Variants of an antibody Fv against an ankyrin repeat protein

The target was an ankyrin repeat domain-containing protein from Heyndrickxia, possibly a single domain of it.

Target sequence: MKKEPLNIEIIREFIVAAHGNFEEVKRLVSKEPDLIHSVINWGGDDWESGLGAAAHTGNKEIAVWLLENGARMDIFAAAMLGHLNIVKEILNVYPDVIHSKGPHGIPLIRHAQIGGECALPVYEYLKSIVPEVSNK

Starting Fv: VH: EVQLVQSGAEVKKPGSSVKVSCKASGGTSRFPADSWVRQAPGQGLEWMGVIIPLFGATNYAQKFQGRVTITADESTSTAYMELSSLRSEDTAVYYCARTAPDGLINLEYYWGQGTLVTVSS VL: NFMLTQPHSVSESPGKTVTISCTRSSGSITDKYVQWYQQRPGSAPTTVIYENWNRASGVPDRFSGSIDSSSNSASLTISGLKTEDEADYYCQSAGDASNIVVFGGGTKLTVL

Predicted starting complex, target first:
Amino acid sequence: MKKEPLNIEIIREFIVAAHGNFEEVKRLVSKEPDLIHSVINWGGDDWESGLGAAAHTGNKEIAVWLLENGARMDIFAAAMLGHLNIVKEILNVYPDVIHSKGPHGIPLIRHAQIGGECALPVYEYLKSIVPEVSNK
Amino acid sequence: EVQLVQSGAEVKKPGSSVKVSCKASGGTSRFPADSWVRQAPGQGLEWMGVIIPLFGATNYAQKFQGRVTITADESTSTAYMELSSLRSEDTAVYYCARTAPDGLINLEYYWGQGTLVTVSS
Amino acid sequence: NFMLTQPHSVSESPGKTVTISCTRSSGSITDKYVQWYQQRPGSAPTTVIYENWNRASGVPDRFSGSIDSSSNSASLTISGLKTEDEADYYCQSAGDASNIVVFGGGTKLTVL
């Protein structure tokens, strides 16, 4: 039995909710579990998943819940959540990823900063290897 | 750096509406949030509501529910705040304020110059 | 929902140090970042401190922010006070769904 592609409007509602409305995230996923994997393009190179939305807003509870429900981990969420070994291993293999930007153009190091105390080891690690750009 | 320029001062009668504009220029934020904050004479800052232009989503302070409408026109980089059923206690300076470009709603704000709205009979 | 309580006024002499407190009524002050704004008479507010302790561009290093979890408060400290620092100061943080932006009541700083 083939399921139709999800409507863009429900995907949009889910991605918006993932920026901080945990009750709405849970409600939408209970009705449509396939939203877990959805991604929206806001225009240009601005792509965002539910996990991505939770990550750049520092919504740890939403991010963990999405991961426990099958969302695909990425380096931006790993940075916000304080997963230093994940961040290190990705950058050890693909060092140019450090220049990658998450949703809305938000840099990798900002995700660690938004993660607060639990992400401090990631923030300090990224600071130690990121070229000095604050002078510009 | 974001620069916010608001429309000019207005004098209104009780029961009417006012619509204040706020045009943004500069900056690189792709995820701005535009808040509206008012300040009655001699009083503190009072948050009225916010719009996230990318989403078209609004959130209003409970006190202003039903009287305030915040909109945005992304093609002109302009936000609008409309307050209806005006009373003398609505006399205030109305500010727009935009969050810094980092994807968080409640961080650093850049402020417009303010718009004086006077409600007098 | 919570309130941010500031002293109504503080005063101090030029060259001295003043601290303005911002106490959160419920929940932890560490749950959300605190911003500080300066408003001179007749002017719009301008950002002084964001994310608890970061100075906004152009703000002198004699301005600093801090968090004290034991008193559930944030503080703005101004050392080496100058007469130009005379202004109203507001703290701000994120709130709940009913009011997602919360301002403190404001503190009038007088430099004698």

The site spanned helices, strands and loops. Target V16, H19, W42, H56 and H104 offered nonpolar and ring surfaces to heavy CDR-H1 and CDR-H2, while target D45 and R110 supplied charges. Numbering runs sequentially along each chain, and binder residues are always marked heavy or light. All complexes were modeled, and every binding outcome was predicted from them rather than measured.

Step 1 combined two swaps, heavy G56R and light N99F, and the variant was predicted to bind better than the starting design. Neither original residue had a steady contact. Heavy R56, in CDR-H2, lay against target R12 despite their like charges, and light F99, in CDR-L3, grazed target V16. Light S98 gained a hydrogen bond to target N21, while light Y33 lost one to the target Q113 backbone. Neither swap could be credited alone. Both entered the reference, the best design so far and the base for each next step.

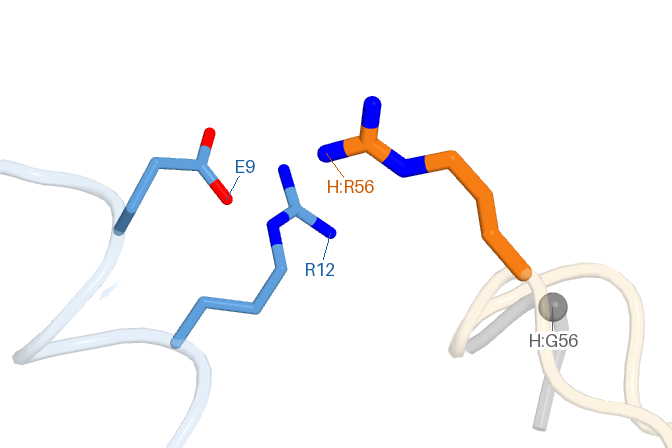
Heavy G56R beside target E9 and R12, with the old side chain gray, the new one orange and target residues blue. Dashes in these pictures mark polar contacts in a single prediction; the text goes by what most predictions agree on, which may be fewer bonds.

In step 2, the predicted grip of the heavy G103H variant loosened sharply. The CDR-H3 glycine had made no steady contact, and the histidine variant could not be placed reliably, so contacts offered no explanation. The loop may have needed glycine's small size or backbone freedom. The reference kept the glycine.

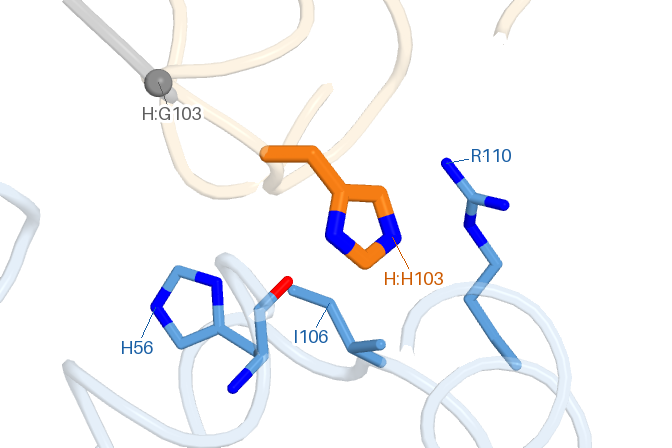
Heavy G103H near target H56, I106 and R110, with the variant laid onto the earlier design's pose.

Step 3 made light A97N, and modeling suggested that the binder gained affinity. Where alanine had no lasting contact, asparagine rested against target N21. Light S98 traded its hydrogen bond to target N21 for a backbone-to-backbone bond with target G20, light F99 settled onto target V16, and light Y33 recovered its bond to target Q113. The longer, polar side chain plausibly helped seat CDR-L3 on this target loop. The swap was carried forward.

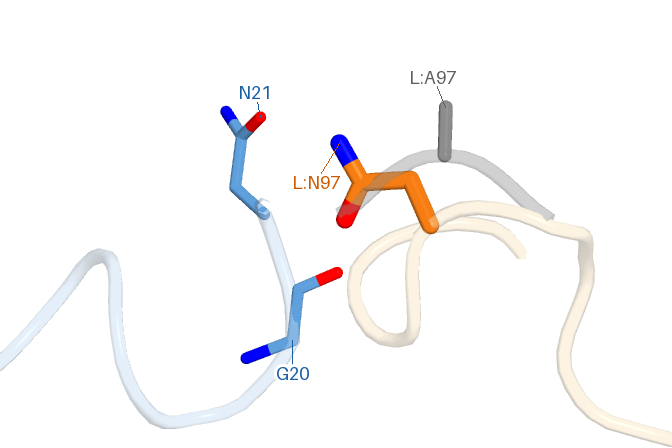
Light A97N near target G20 and N21, with the old binder laid onto the new pose.

Given heavy F55Y and light N54P in step 4, the binder was predicted to bind worse. Tyrosine kept phenylalanine's contacts with target V16, H19 and W42, reached target H104, and hydrogen-bonded to both histidines. Proline lost asparagine's faint contact with target Q113. Heavy R30 lost its salt bridge to target D45, light F99 left target N21, and light S98 bonded to the backbone of target H19 instead of G20. Burying a hydroxyl or constraining CDR-L2 with proline could have been costly, but the effects were not separated. Both swaps were dropped.

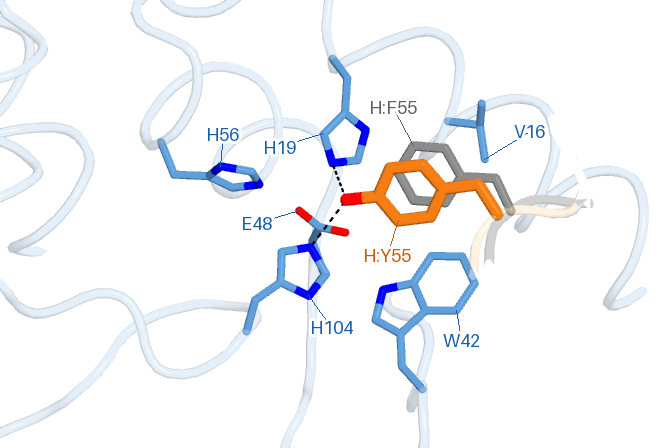
Heavy F55Y among target V16, H19, W42 and H104.

Step 5 tried heavy N106D, whose modeled interface was likely worse than that of the reference. Neither residue at this CDR-H3 position held on to the target, and the only contact change, a new hydrogen bond from light S98 to the target H19 backbone, did not explain the decline. The added negative charge may have disturbed the loop. Asparagine stayed.

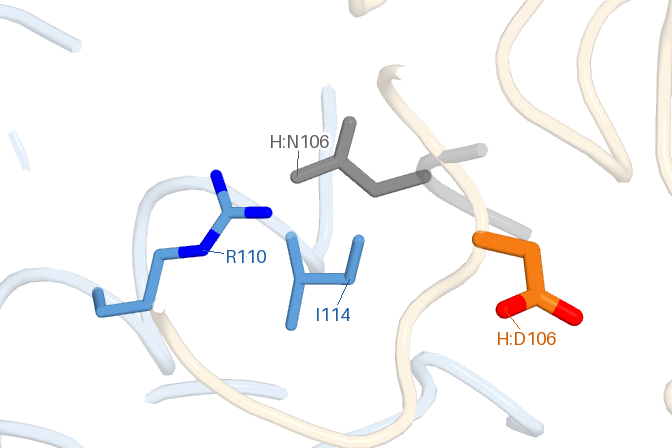
Heavy N106D with target R110 and I114.

Relative to the reference, light F99M in step 6 was predicted to bind far worse. Phenylalanine had lain against target V16 and N21, whereas methionine found no stable contact, and neighboring light S98 lost its backbone bond to target G20. A broad, rigid ring seemed to support this part of CDR-L3 in a way that a flexible hydrophobic chain could not. The swap was discarded.

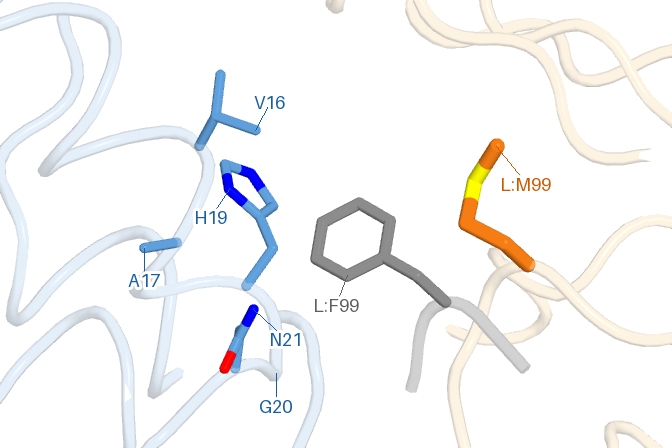
Light F99M beside target V16, H19, G20 and N21.

In step 7, the modeled grip of the light E51P variant loosened. The CDR-L2 glutamate had formed a salt bridge with target R110, while proline only brushed target Q113. Light Y33 gained contacts with target G115 and light W53 with target E117, but light F99 lost target N21. The new contacts apparently could not make up for the missing charge pair, though proline may also have strained the loop. The reference was unchanged.

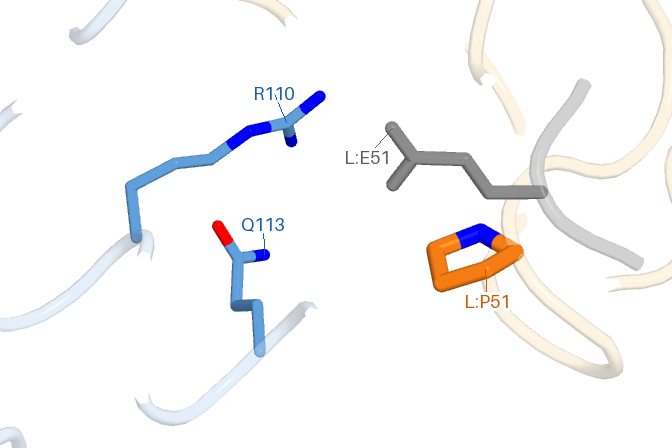
Light E51P near target R110 and Q113.

Step 8 introduced heavy F55L, and modeling suggested a gain in affinity. Leucine kept the contacts with target H19 and W42, gave up target V16, and made a backbone hydrogen bond to target R12. Heavy L54 reached target H104. Meanwhile, heavy R30 lost its salt bridge to target D45, and heavy R56 lost both a salt bridge to target E9 and its packing against target R12. A smaller hydrophobic side chain may have fitted more comfortably among the target's rings. This variant became the reference.

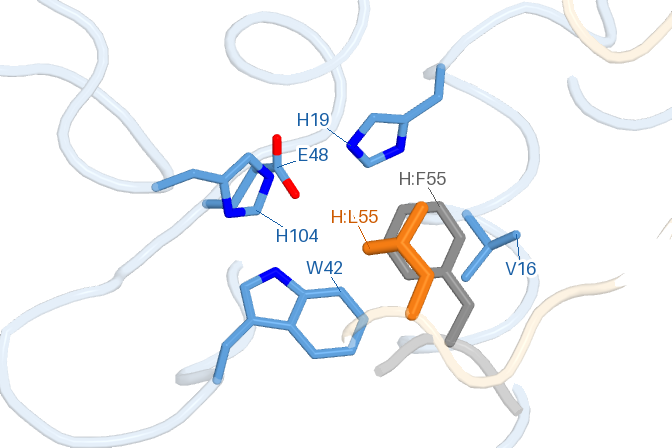
Heavy F55L among target V16, H19, W42 and H104.

Given heavy A100S in step 9, the binder was expected to bind about as before. Neither alanine nor serine engaged the target from this CDR-H3 position. The salt bridge between heavy R30 and target D45 returned without evident benefit, suggesting that it counted for little by itself. Alanine was retained.

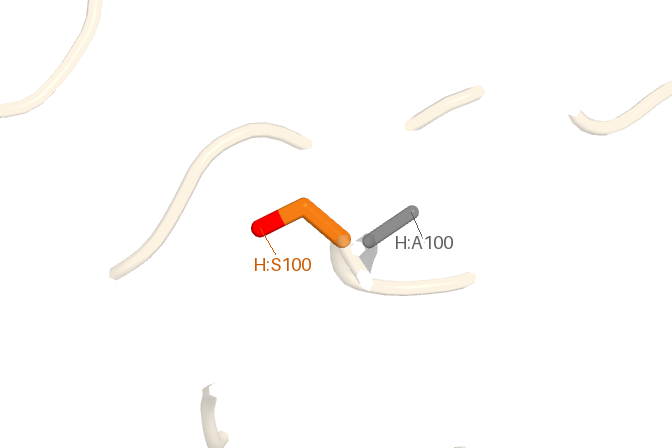
Heavy A100S, with no target residue close enough to be drawn.

Step 10 tested heavy L104Y, and its modeled interface was about equal to that of the reference. Leucine had skimmed target T57, whereas tyrosine leaned on target I114. Heavy R30 and R56 regained the contacts lost in step 8, but heavy D102 lost its salt bridge to target R110. The gains and losses may have canceled, and leucine stayed.

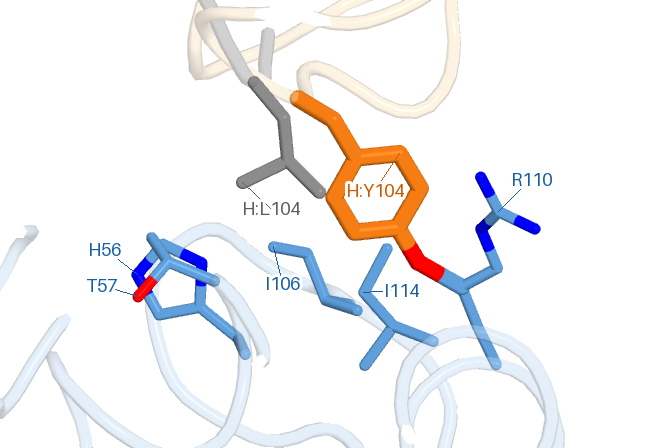
Heavy L104Y near target T57, R110 and I114.

Compared with the reference, heavy E108L in step 11 was predicted to bind better. Neither residue touched the target steadily, so the effect appeared indirect. Heavy D102 exchanged its salt bridge with target R110 for a backbone hydrogen bond, light Y33 gained a bond to the target I114 backbone, and heavy R30 paired with target D45, while heavy F31 left target H19. Replacing a charge with a hydrophobic group may have changed how CDR-H3 sat, though the contacts did not settle the cause. The swap joined the reference.

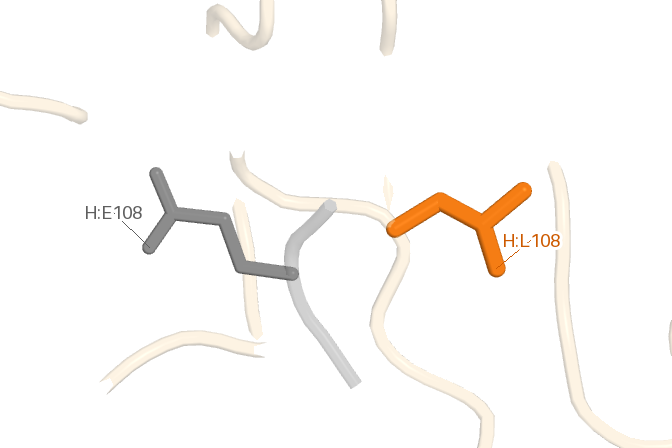
Heavy E108L, with the old binder laid onto the new pose and no target residue near enough to be drawn.

In step 12, the predicted grip of the light Y33H variant neither tightened nor loosened appreciably. The CDR-L1 tyrosine had rested on target I114 and hydrogen-bonded to the backbones of target Q113, I114 and G116. Histidine kept only the packing and the bond at target I114. Added contacts, from heavy F31, L55 and R56 to target H19, V16 and R12 respectively, may have compensated. The reference kept tyrosine.

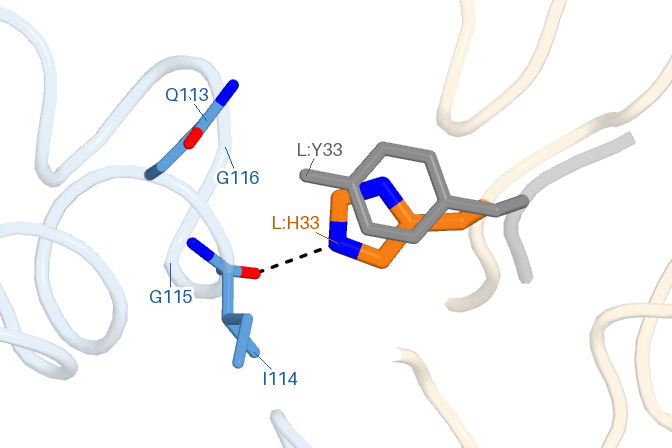
Light Y33H beside target Q113, I114, G115 and G116.

Step 13 made light Y33K, and modeling suggested that the binder roughly retained its affinity. Lysine lay against target I114 but made none of tyrosine's hydrogen bonds, and nothing was gained elsewhere. Those bonds therefore seemed dispensable, and contact with target I114 was the feature that tyrosine, histidine and lysine shared. The swap was not adopted.

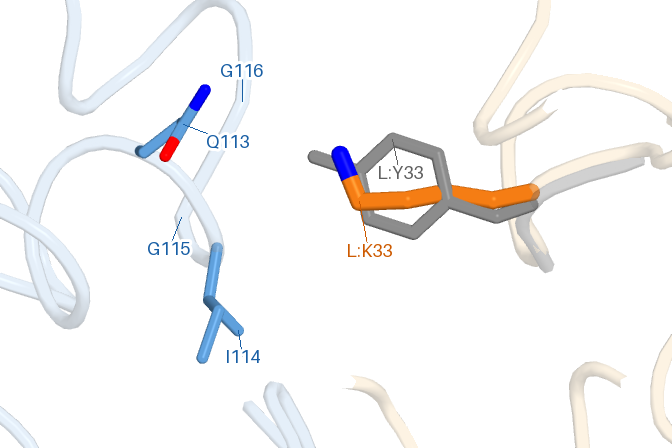
Light Y33K beside target Q113, I114, G115 and G116.

Given heavy L55W in step 14, the binder was predicted to bind worse. Tryptophan preserved leucine's contacts and added target V16 and H104. Heavy F31 reached target I106 and heavy R56 met target R12, but heavy L54 lost target H104. The bulky ring may have crowded out its neighbor, consistent with the preference for a smaller side chain in step 8. Leucine remained.

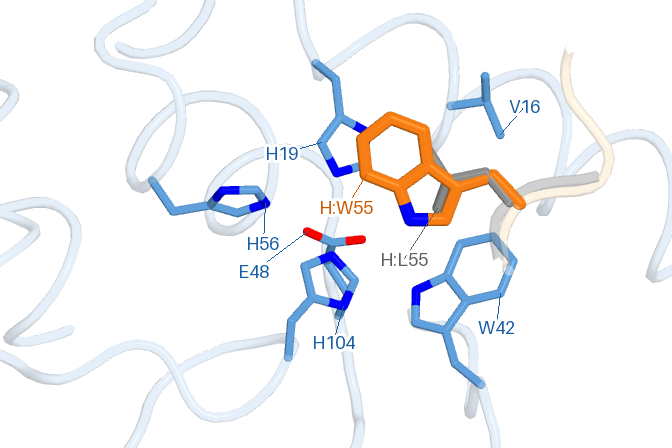
Heavy L55W among target V16, H19, W42 and H104.

The best design overall came from step 11 and carried heavy F55L, G56R and E108L with light A97N and N99F. It was predicted to bind far better than the start, and its interface was modeled with confidence.

Final Fv: VH: EVQLVQSGAEVKKPGSSVKVSCKASGGTSRFPADSWVRQAPGQGLEWMGVIIPLLRATNYAQKFQGRVTITADESTSTAYMELSSLRSEDTAVYYCARTAPDGLINLLYYWGQGTLVTVSS VL: NFMLTQPHSVSESPGKTVTISCTRSSGSITDKYVQWYQQRPGSAPTTVIYENWNRASGVPDRFSGSIDSSSNSASLTISGLKTEDEADYYCQSAGDNSFIVVFGGGTKLTVL

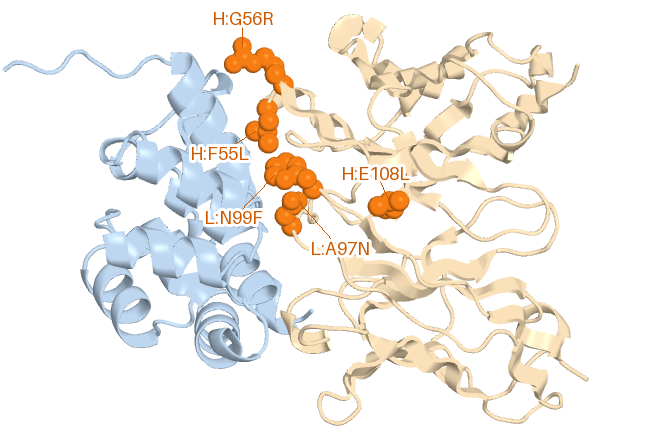
The whole final complex, with the target pale blue, the binder pale orange and side chains that differ from the start as orange spheres.

The predictions favored hydrophobic cover for target H19, W42, H56 and H104, supplied by heavy F31, L54 and L55. At heavy 55, leucine outranked phenylalanine and tryptophan even though the rings touched more of the target. In CDR-L3, the models preferred asparagine at light 97 and phenylalanine at light 99 against the stretch from target V16 to N21, with light S98 hydrogen-bonding between them. They also favored glutamate at light 51 opposite target R110, and leucine over glutamate at heavy 108. Heavy R56 sat by target R12 but was never tested alone, while light 33 and heavy 104 tolerated the alternatives tried near target I114. The swaps to avoid, by these predictions, were tryptophan at heavy 55, histidine at heavy 103, aspartate at heavy 106, proline at light 51, methionine at light 99, and heavy F55Y paired with light N54P.